# Minibinder design review: a Microbacterium molecular chaperone

Target, a Microbacterium molecular chaperone or one domain of it: MSVSLRVGPIAYPIGRADFVGSFFDTVTVRLEGGARGSRFPTLAGLYRDGELSPDAAELARVELADVERELRQHPPADVIWDIDKSDVSPPWGSDIADTITSLGDYFVTADGRQLIAVMDTALDASVRTGKPVRIV

Starting minibinder, 79 residues: NVMLDFYKELHEEGVVGTLDDFKEAAGEVVAESNDVEVSTENMDEDELQDFYLYFPDFDDYHFDLIYERLKKVSLKNRQ

The two are predicted to dock like this:
Amino acid sequence: MSVSLRVGPIAYPIGRADFVGSFFDTVTVRLEGGARGSRFPTLAGLYRDGELSPDAAELARVELADVERELRQHPPADVIWDIDKSDVSPPWGSDIADTITSLGDYFVTADGRQLIAVMDTALDASVRTGKPVRIV
Amino acid sequence: NVMLDFYKELHEEGVVGTLDDFKEAAGEVVAESNDVEVSTENMDEDELQDFYLYFPDFDDYHFDLIYERLKKVSLKNRQ
């Protein structure tokens, strides 16, 4: 149910599997016209394969920065929770604060950190240490 | 080799007895400071050697926290 990004001995908690899926689905639908990986193939590979090499992690960091910048142009209502269930509200409750004004800030981990920032930290750790990033 | 040199200094001072105890203290400091989980079992010397590289903000404050934690354990074991 809950997943983390693991780099060597470190696991960075990121949240529920469906929450992480919502992030990648939102990127696919809103930024890639429904064709997963068409613009951000390295980042998509992390979700598809559950792992990135350190060289791929470096490329994914660049892609993630572009993703964050473009998601800021989308209101929170543009989130894709489940592409098959158009009316279903996200299950993570009421921790969406008034200060969240775009999809750039929307994805917050269970412990209150920005998902994109935590992902970037794990990818950076991979680049710096030469260890792969794994979804666990 | 920053982490292993630090361990060797503390070992020479009698602050820590084993590399495994050092790994546990380092892992606990990092886990508490960064809201992450650290797996110290099976951590090899290469992973320990590069341990500080996992966090861009790792600095003298974290080394001090490791020292203080090990000092508490050392005093407890000698009593």
């Amino acid at each position: 149910m809950s997943v983390s990004l693991r780099v060597g001995p470190i696991a960075y908690p990121i949240g529920r599997a469906d929450f992480v899926g919502s992030f990648f689905d939102t990127v696919t639908v809103r930024l890639e016209g429904g064709a997963r990986g068409s613009r951000f193939p390295t980042l998509a590979g992390l979700y598809r394969d559950g792992e990135l090499s350190p060289d791929a992690a470096e490329l994914a960091r660049v892609e993630l920065a572009d993703v964050e910048r473009e998601l800021r142009q989308h209101p929170p209502a543009d989130v894709i929770w489940d592409i098959d269930k158009s009316d279903v509200s996200p299950p993570w409750g009421s921790d969406i604060a008034d200060t969240i004004t775009s999809l750039g800030d929307y994805f917050v981990t269970a412990d209150g950190r920005q998902l994109i920032a935590v992902m970037d930290t794990a990818l950076d750790a991979s680049v710096r240490t030469g260890k792969p990033v794994r979804i666990v | 080799n920053v982490m292993l040199d630090f361990y060797k200094e503390l070992h020479e001072e009698g602050v820590v007895g084993t590399l495994d105890d050092f790994k546990e203290a380092a892992g606990e400091v990092v886990a508490e400071s960064n809201d992450v989980e650290v797996s110290t079992e099976n951590m090899d010397e290469d992973e320990l050697q590069d341990f500080y590289l996992y966090f861009p903000d790792f600095d003298d404050y974290h080394f001090d926290l490791i020292y203080e934690r090990l000092k508490k354990v050392s005093l407890k074991n000698r009593q």

The site centred on the target's stretch from Arg6 to Pro13, part strand and part loop. Around it lay the target's loop residues Asp111, Arg113 and Lys131 and a helix bearing Ala125, Arg128 and Thr129. The binder's loop after helix 2 paired its backbone with target Pro9 and Ala11, while helix 3 covered target Pro9 and Ile10.

Every structure here, and every gain, loss or tie, was computed rather than measured. Each mutant was built on and compared with the parent, the best design at that point.

## The pairing loop and helix 3

Changing binder glutamate 37 to isoleucine left predicted affinity about the same. The backbone hydrogen bond to target Ala11 survived, and a new contact with target Pro13 brought no evident benefit.

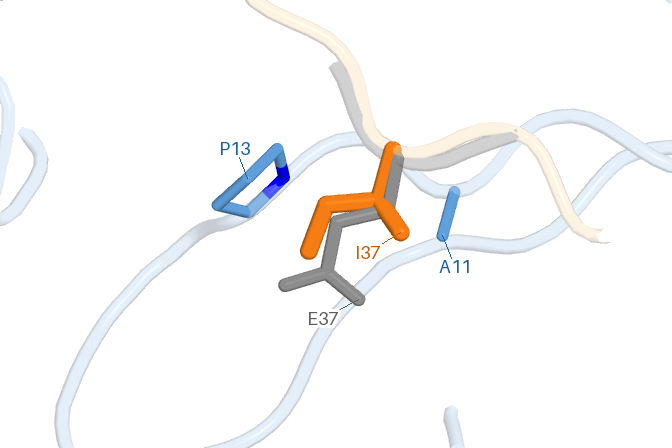
Glutamate 37 to isoleucine, with the old side chain gray, the new one orange, and target Ala11 and Pro13 blue. Here and below, any dashes link polar atoms that lie close in one sampled model; some don't hold up in repeat predictions, and the text doesn't count them.

A mutant combining glutamate 37 to aspartate with leucine 53 to tyrosine ranked level with the parent. These positions bonded to target Ala11 and Arg128 through their backbones, which probably explained the tolerance. Binder Asp50 reached target Thr129, while binder Val38 left target Ile10.

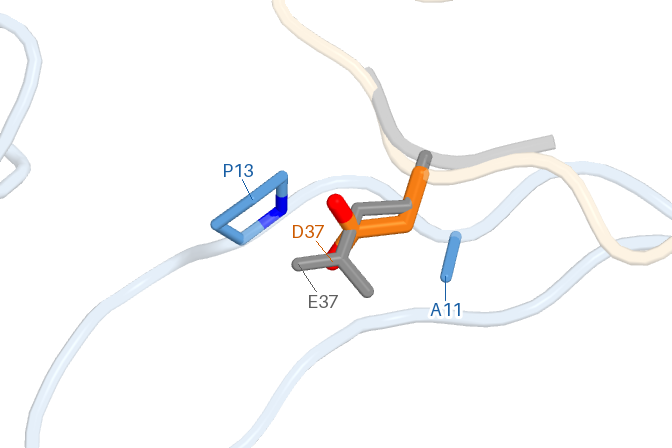
Glutamate 37 to aspartate, beside target Ala11 and Pro13.

Tyrosine 54 to leucine with phenylalanine 55 to methionine made little difference to the ranking. Tyr54 had covered target Val7 through Ile10 and Thr129, and Phe55 had rested against Ile10. The mutant could not be placed reliably, so the tie said little about those contacts.

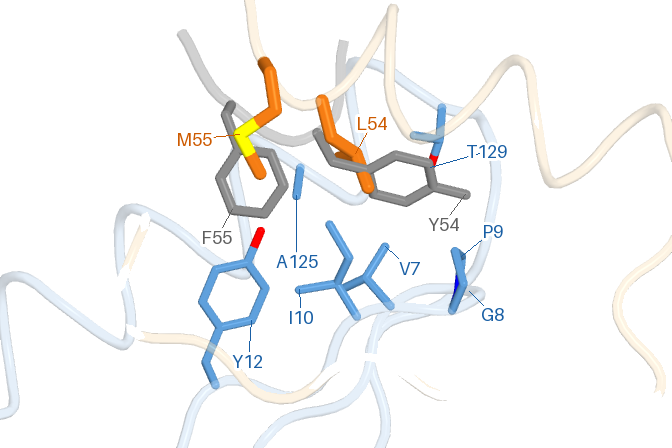
Tyrosine 54 to leucine and phenylalanine 55 to methionine, near target Pro9, Ile10 and Thr129.

Valine 36 to methionine with phenylalanine 55 to tryptophan scored below the parent. Both original residues had touched target Ile10, and Val36 also met target Tyr12. Larger side chains may have crowded this patch, but the mutant's binding geometry was uncertain.

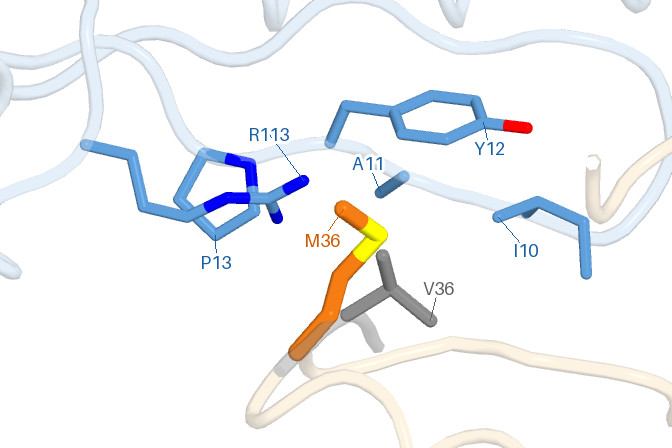
Valine 36 to methionine, overlaid on the parent's pose near target Ile10, Tyr12 and Arg113.

With serine 39 to aspartate, predicted affinity increased. The residue kept its backbone bond to target Pro9 and now lay against target Arg6, forming a salt bridge. That charge pair apparently outweighed the loss of binder Glu47's bridge to target Lys131 and binder Phe51's packing against target Ile10. This mutant became the parent.

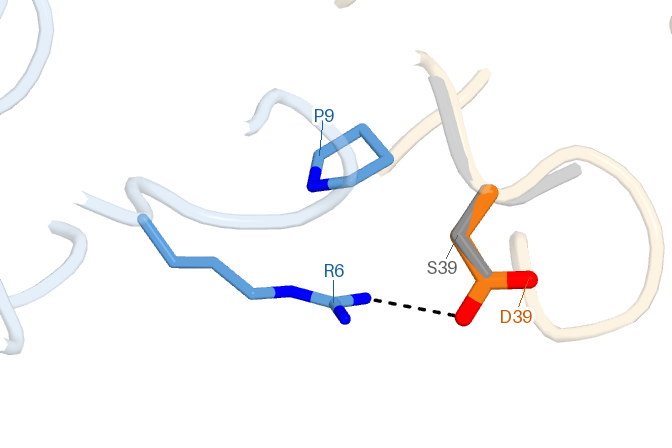
Serine 39 to aspartate, with target Arg6 and Pro9.

## The end of helix 2 and the helix 3 face

The modelled interface deteriorated with asparagine 34 to valine and phenylalanine 51 to tyrosine. Position 34 lost its backbone hydrogen bond to target Arg113, while either ring at 51 only grazed target Ile10. Valine's branched side chain may have disturbed the helix end, though it was not tested alone. Contacts gained with target Asp111 and Lys131 did not compensate.

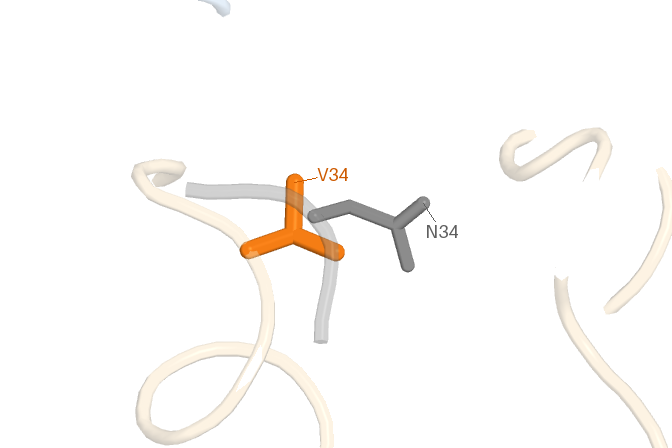
Asparagine 34 to valine, with no target residue near enough to draw.

Phenylalanine 55 to glutamate decreased predicted affinity. The ring's contact with target Ile10 gave way to a glancing approach to target Arg128. Binder Val38 also lost Ile10, although binder Phe51 settled onto target Pro9 and Ile10. A carboxylate was probably a poor replacement for nonpolar cover here.

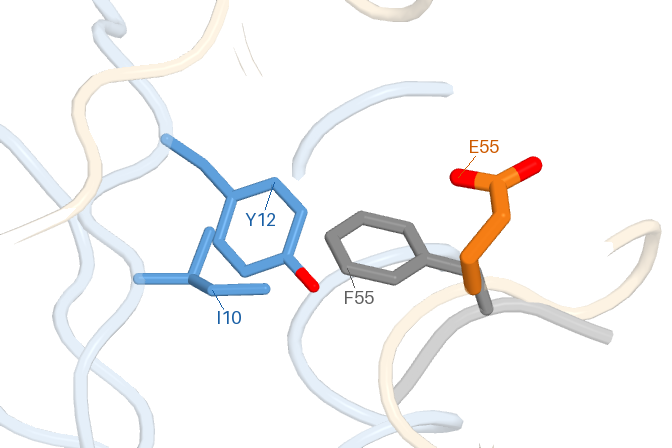
Phenylalanine 55 to glutamate, near target Ile10 and Tyr12.

Asparagine 34 to glutamine with glutamate 47 to valine scored about even with the parent and was not kept. Gln34 preserved the backbone bond to target Arg113, and Val47 still met target Pro9. Extra contacts elsewhere, with target Ile10, Tyr12 and Arg128, yielded no net gain.

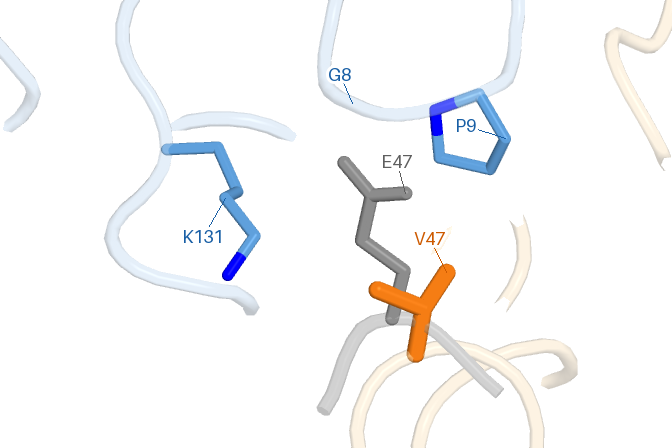
Glutamate 47 to valine, with target Gly8, Pro9 and Lys131.

Asparagine 34 to glutamine with tyrosine 54 to alanine ranked far higher and became the parent. Gln34 now only brushed target Arg113, and Ala54 traded tyrosine's broad footprint for a contact with target Ala125. Binder Asp50 took up target Pro9, Thr129 and Lys131, all previously touched by the ring, while binder Val38, Asp39 and Leu53 gave up contacts. Removing bulk may have let helix 3 sit better. Gln34's presence in the preceding tie pointed toward alanine as the cause, without isolating it.

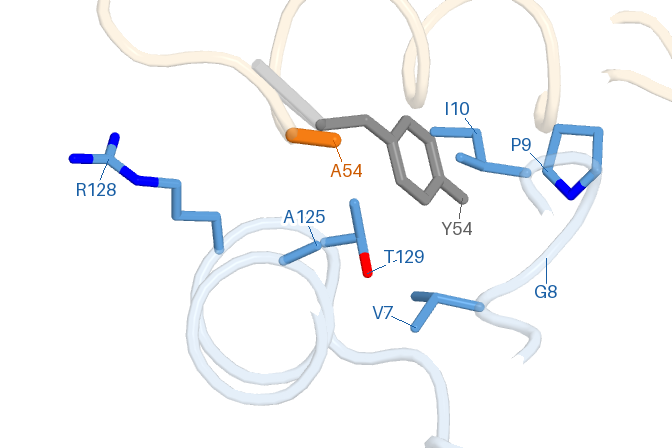
Tyrosine 54 to alanine, among target Pro9, Ile10, Ala125 and Thr129.

## Around target Pro9 and Pro13

Predicted affinity decreased with glutamate 37 to valine and glutamate 47 to phenylalanine. Val37 kept the bond to target Ala11 but lost this parent's contact with target Pro13. Phe47 spread from target Pro9 onto Ile10, Thr129 and Lys131, while binder Asp50 lost Pro9, Thr129 and Lys131. The ring may have displaced a better-suited partner.

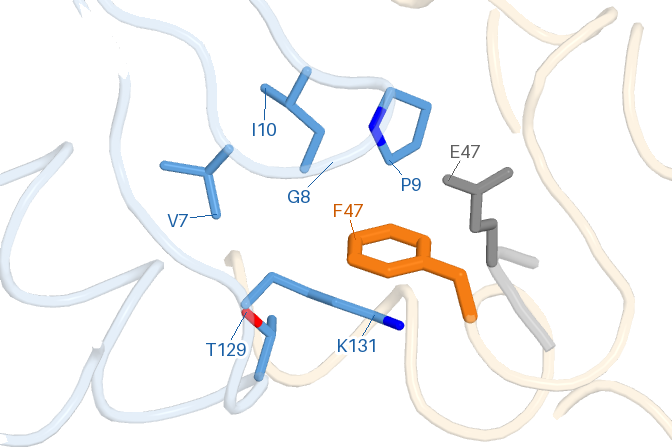
Glutamate 47 to phenylalanine, with target Pro9, Ile10, Thr129 and Lys131.

Glutamate 37 to leucine with valine 38 to histidine scored far below the parent. Leu37 retained target Ala11 and Pro13, and position 38 remained at the fringe of target Pro9. The contacts did not explain the drop.

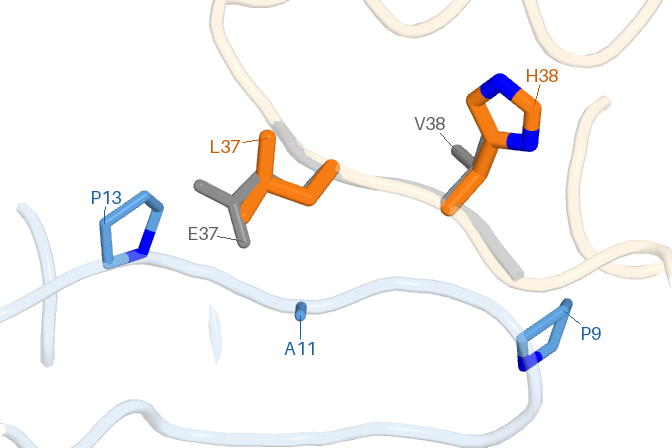
Glutamate 37 to leucine and valine 38 to histidine, beside target Pro9, Ala11 and Pro13.

## The Arg113 and Lys131 flanks

Glutamine 34 to phenylalanine with leucine 70 to alanine ranked higher, and both substitutions were carried forward. Position 34 still only skimmed target Arg113, and position 70, in helix 4, had no lasting target contact in either form. Binder Ala54 eased away from target Ala125. Nothing in these contacts accounted for the gain.

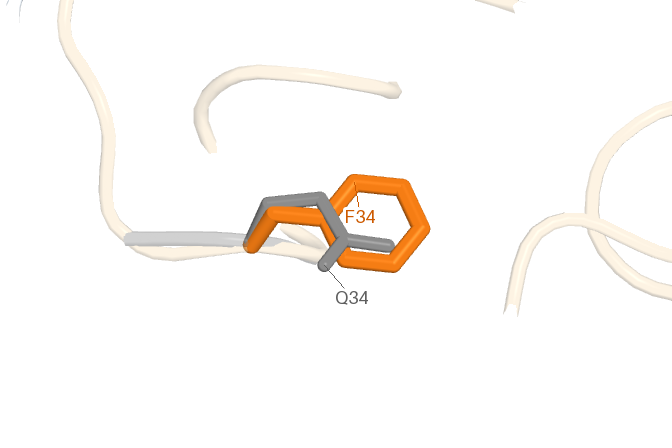
Glutamine 34 to phenylalanine, with no target residue within drawing range.

With leucine 53 to serine and alanine 54 to tyrosine, the modelled interface deteriorated sharply. Position 53 exchanged packing against target Thr129 for a backbone bond to target Arg128. Tyr54 again covered target Val7 through Ile10 and Thr129, and binder Asp50 lost target Pro9, Thr129 and Lys131. This supported competition between the ring and Asp50, although serine may have contributed.

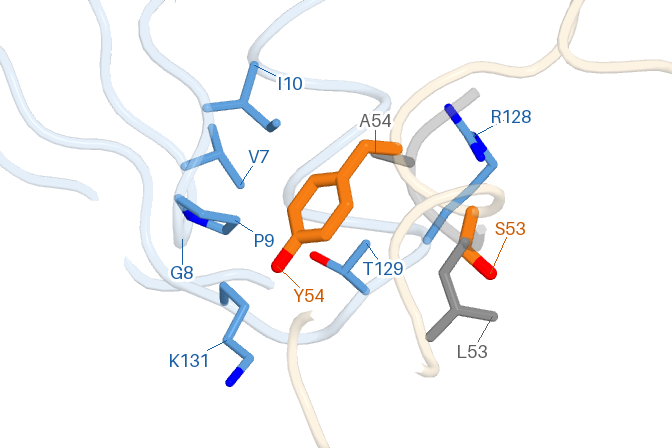
Alanine 54 to tyrosine and leucine 53 to serine, near target Pro9, Arg128 and Thr129.

Glutamate 37 to aspartate with glutamate 47 to aspartate left predicted affinity essentially unchanged, so the parent stood. Asp37 held its backbone bond to target Ala11 but no longer reached target Pro13. Asp47 stayed against target Pro9 and added a salt bridge to target Lys131. The effects may have been small or offsetting.

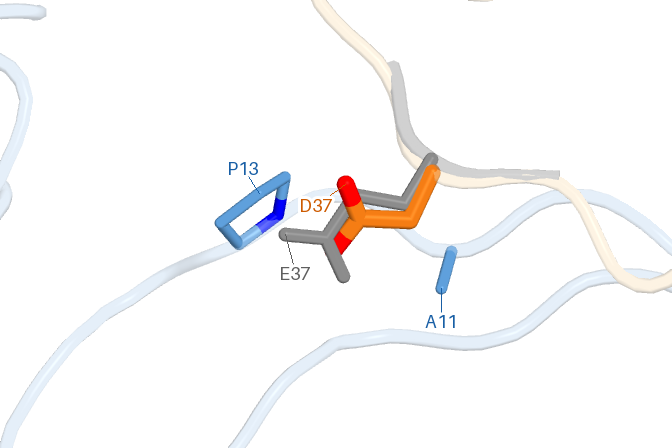
Glutamate 37 to aspartate, alongside target Ala11 and Pro13.

The modelled interface improved with aspartate 35 to glycine and phenylalanine 51 to leucine, giving a new parent. Gly35 maintained the backbone bond to target Arg113, and Leu51 kept target Ile10 while releasing Pro9. Glycine may have relaxed the loop, or leucine may have fitted more easily, but the pair could not be separated.

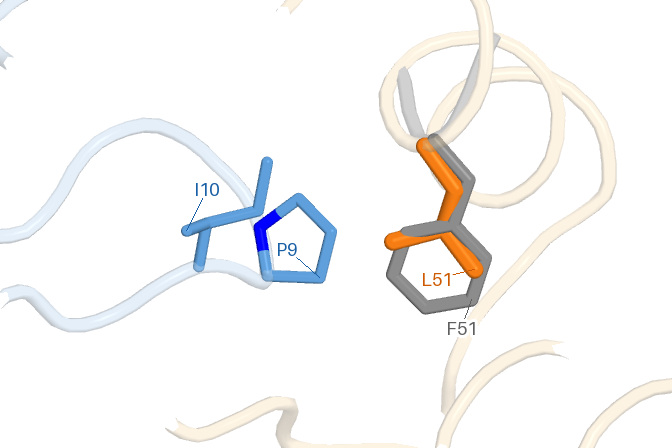
Phenylalanine 51 to leucine, with target Pro9 and Ile10.

Glutamate 47 to aspartate with arginine 69 to leucine ranked alongside the parent and was not adopted. Asp47 kept target Pro9 and gained a salt bridge to target Lys131 as binder Asp46 lost its own, suggesting a simple exchange of partners. Neither residue at 69 engaged the target consistently.

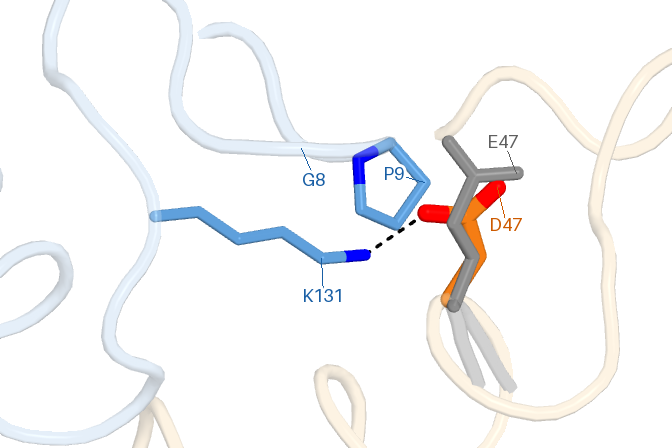
Glutamate 47 to aspartate, near target Gly8, Pro9 and Lys131.

## The whole interface

The best design overall: NVMLDFYKELHEEGVVGTLDDFKEAAGEVVAESFGVEVDTENMDEDELQDLYLAFPDFDDYHFDLIYERAKKVSLKNRQ

It carried Phe34, Gly35, Asp39, Leu51, Ala54 and Ala70, ranked far higher than the start, and had a confidently predicted interface.

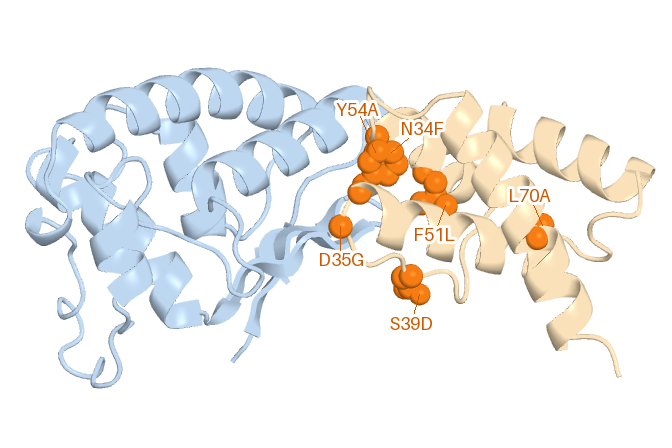
The final complex, with the target pale blue, the binder pale orange and side chains differing from the start as orange spheres.

The predictions favored a binder loop whose backbone at 35, 37 and 39 bonded to target Arg113, Ala11 and Pro9. Acidic side chains complemented the basic rim, with binder Asp39 meeting target Arg6 and binder Asp46 and Asp50 meeting target Lys131. Of these, only Asp39 was tested directly. Nonpolar side chains covered the centre: binder Val36, Leu51 and Phe55 on target Ile10, and binder Met43 on target Pro9.

On helix 3, the predictions favored a small residue at 54, leaving Asp50 room against target Pro9, Thr129 and Lys131. They disfavored glutamate at 55 and, on the evidence of paired substitutions, aromatic rings at 47 or 54 that took Asp50's place, however broad their own contacts. The pairs Leu37 with His38, Met36 with Trp55, and Val34 with Tyr51 were also predicted to weaken binding.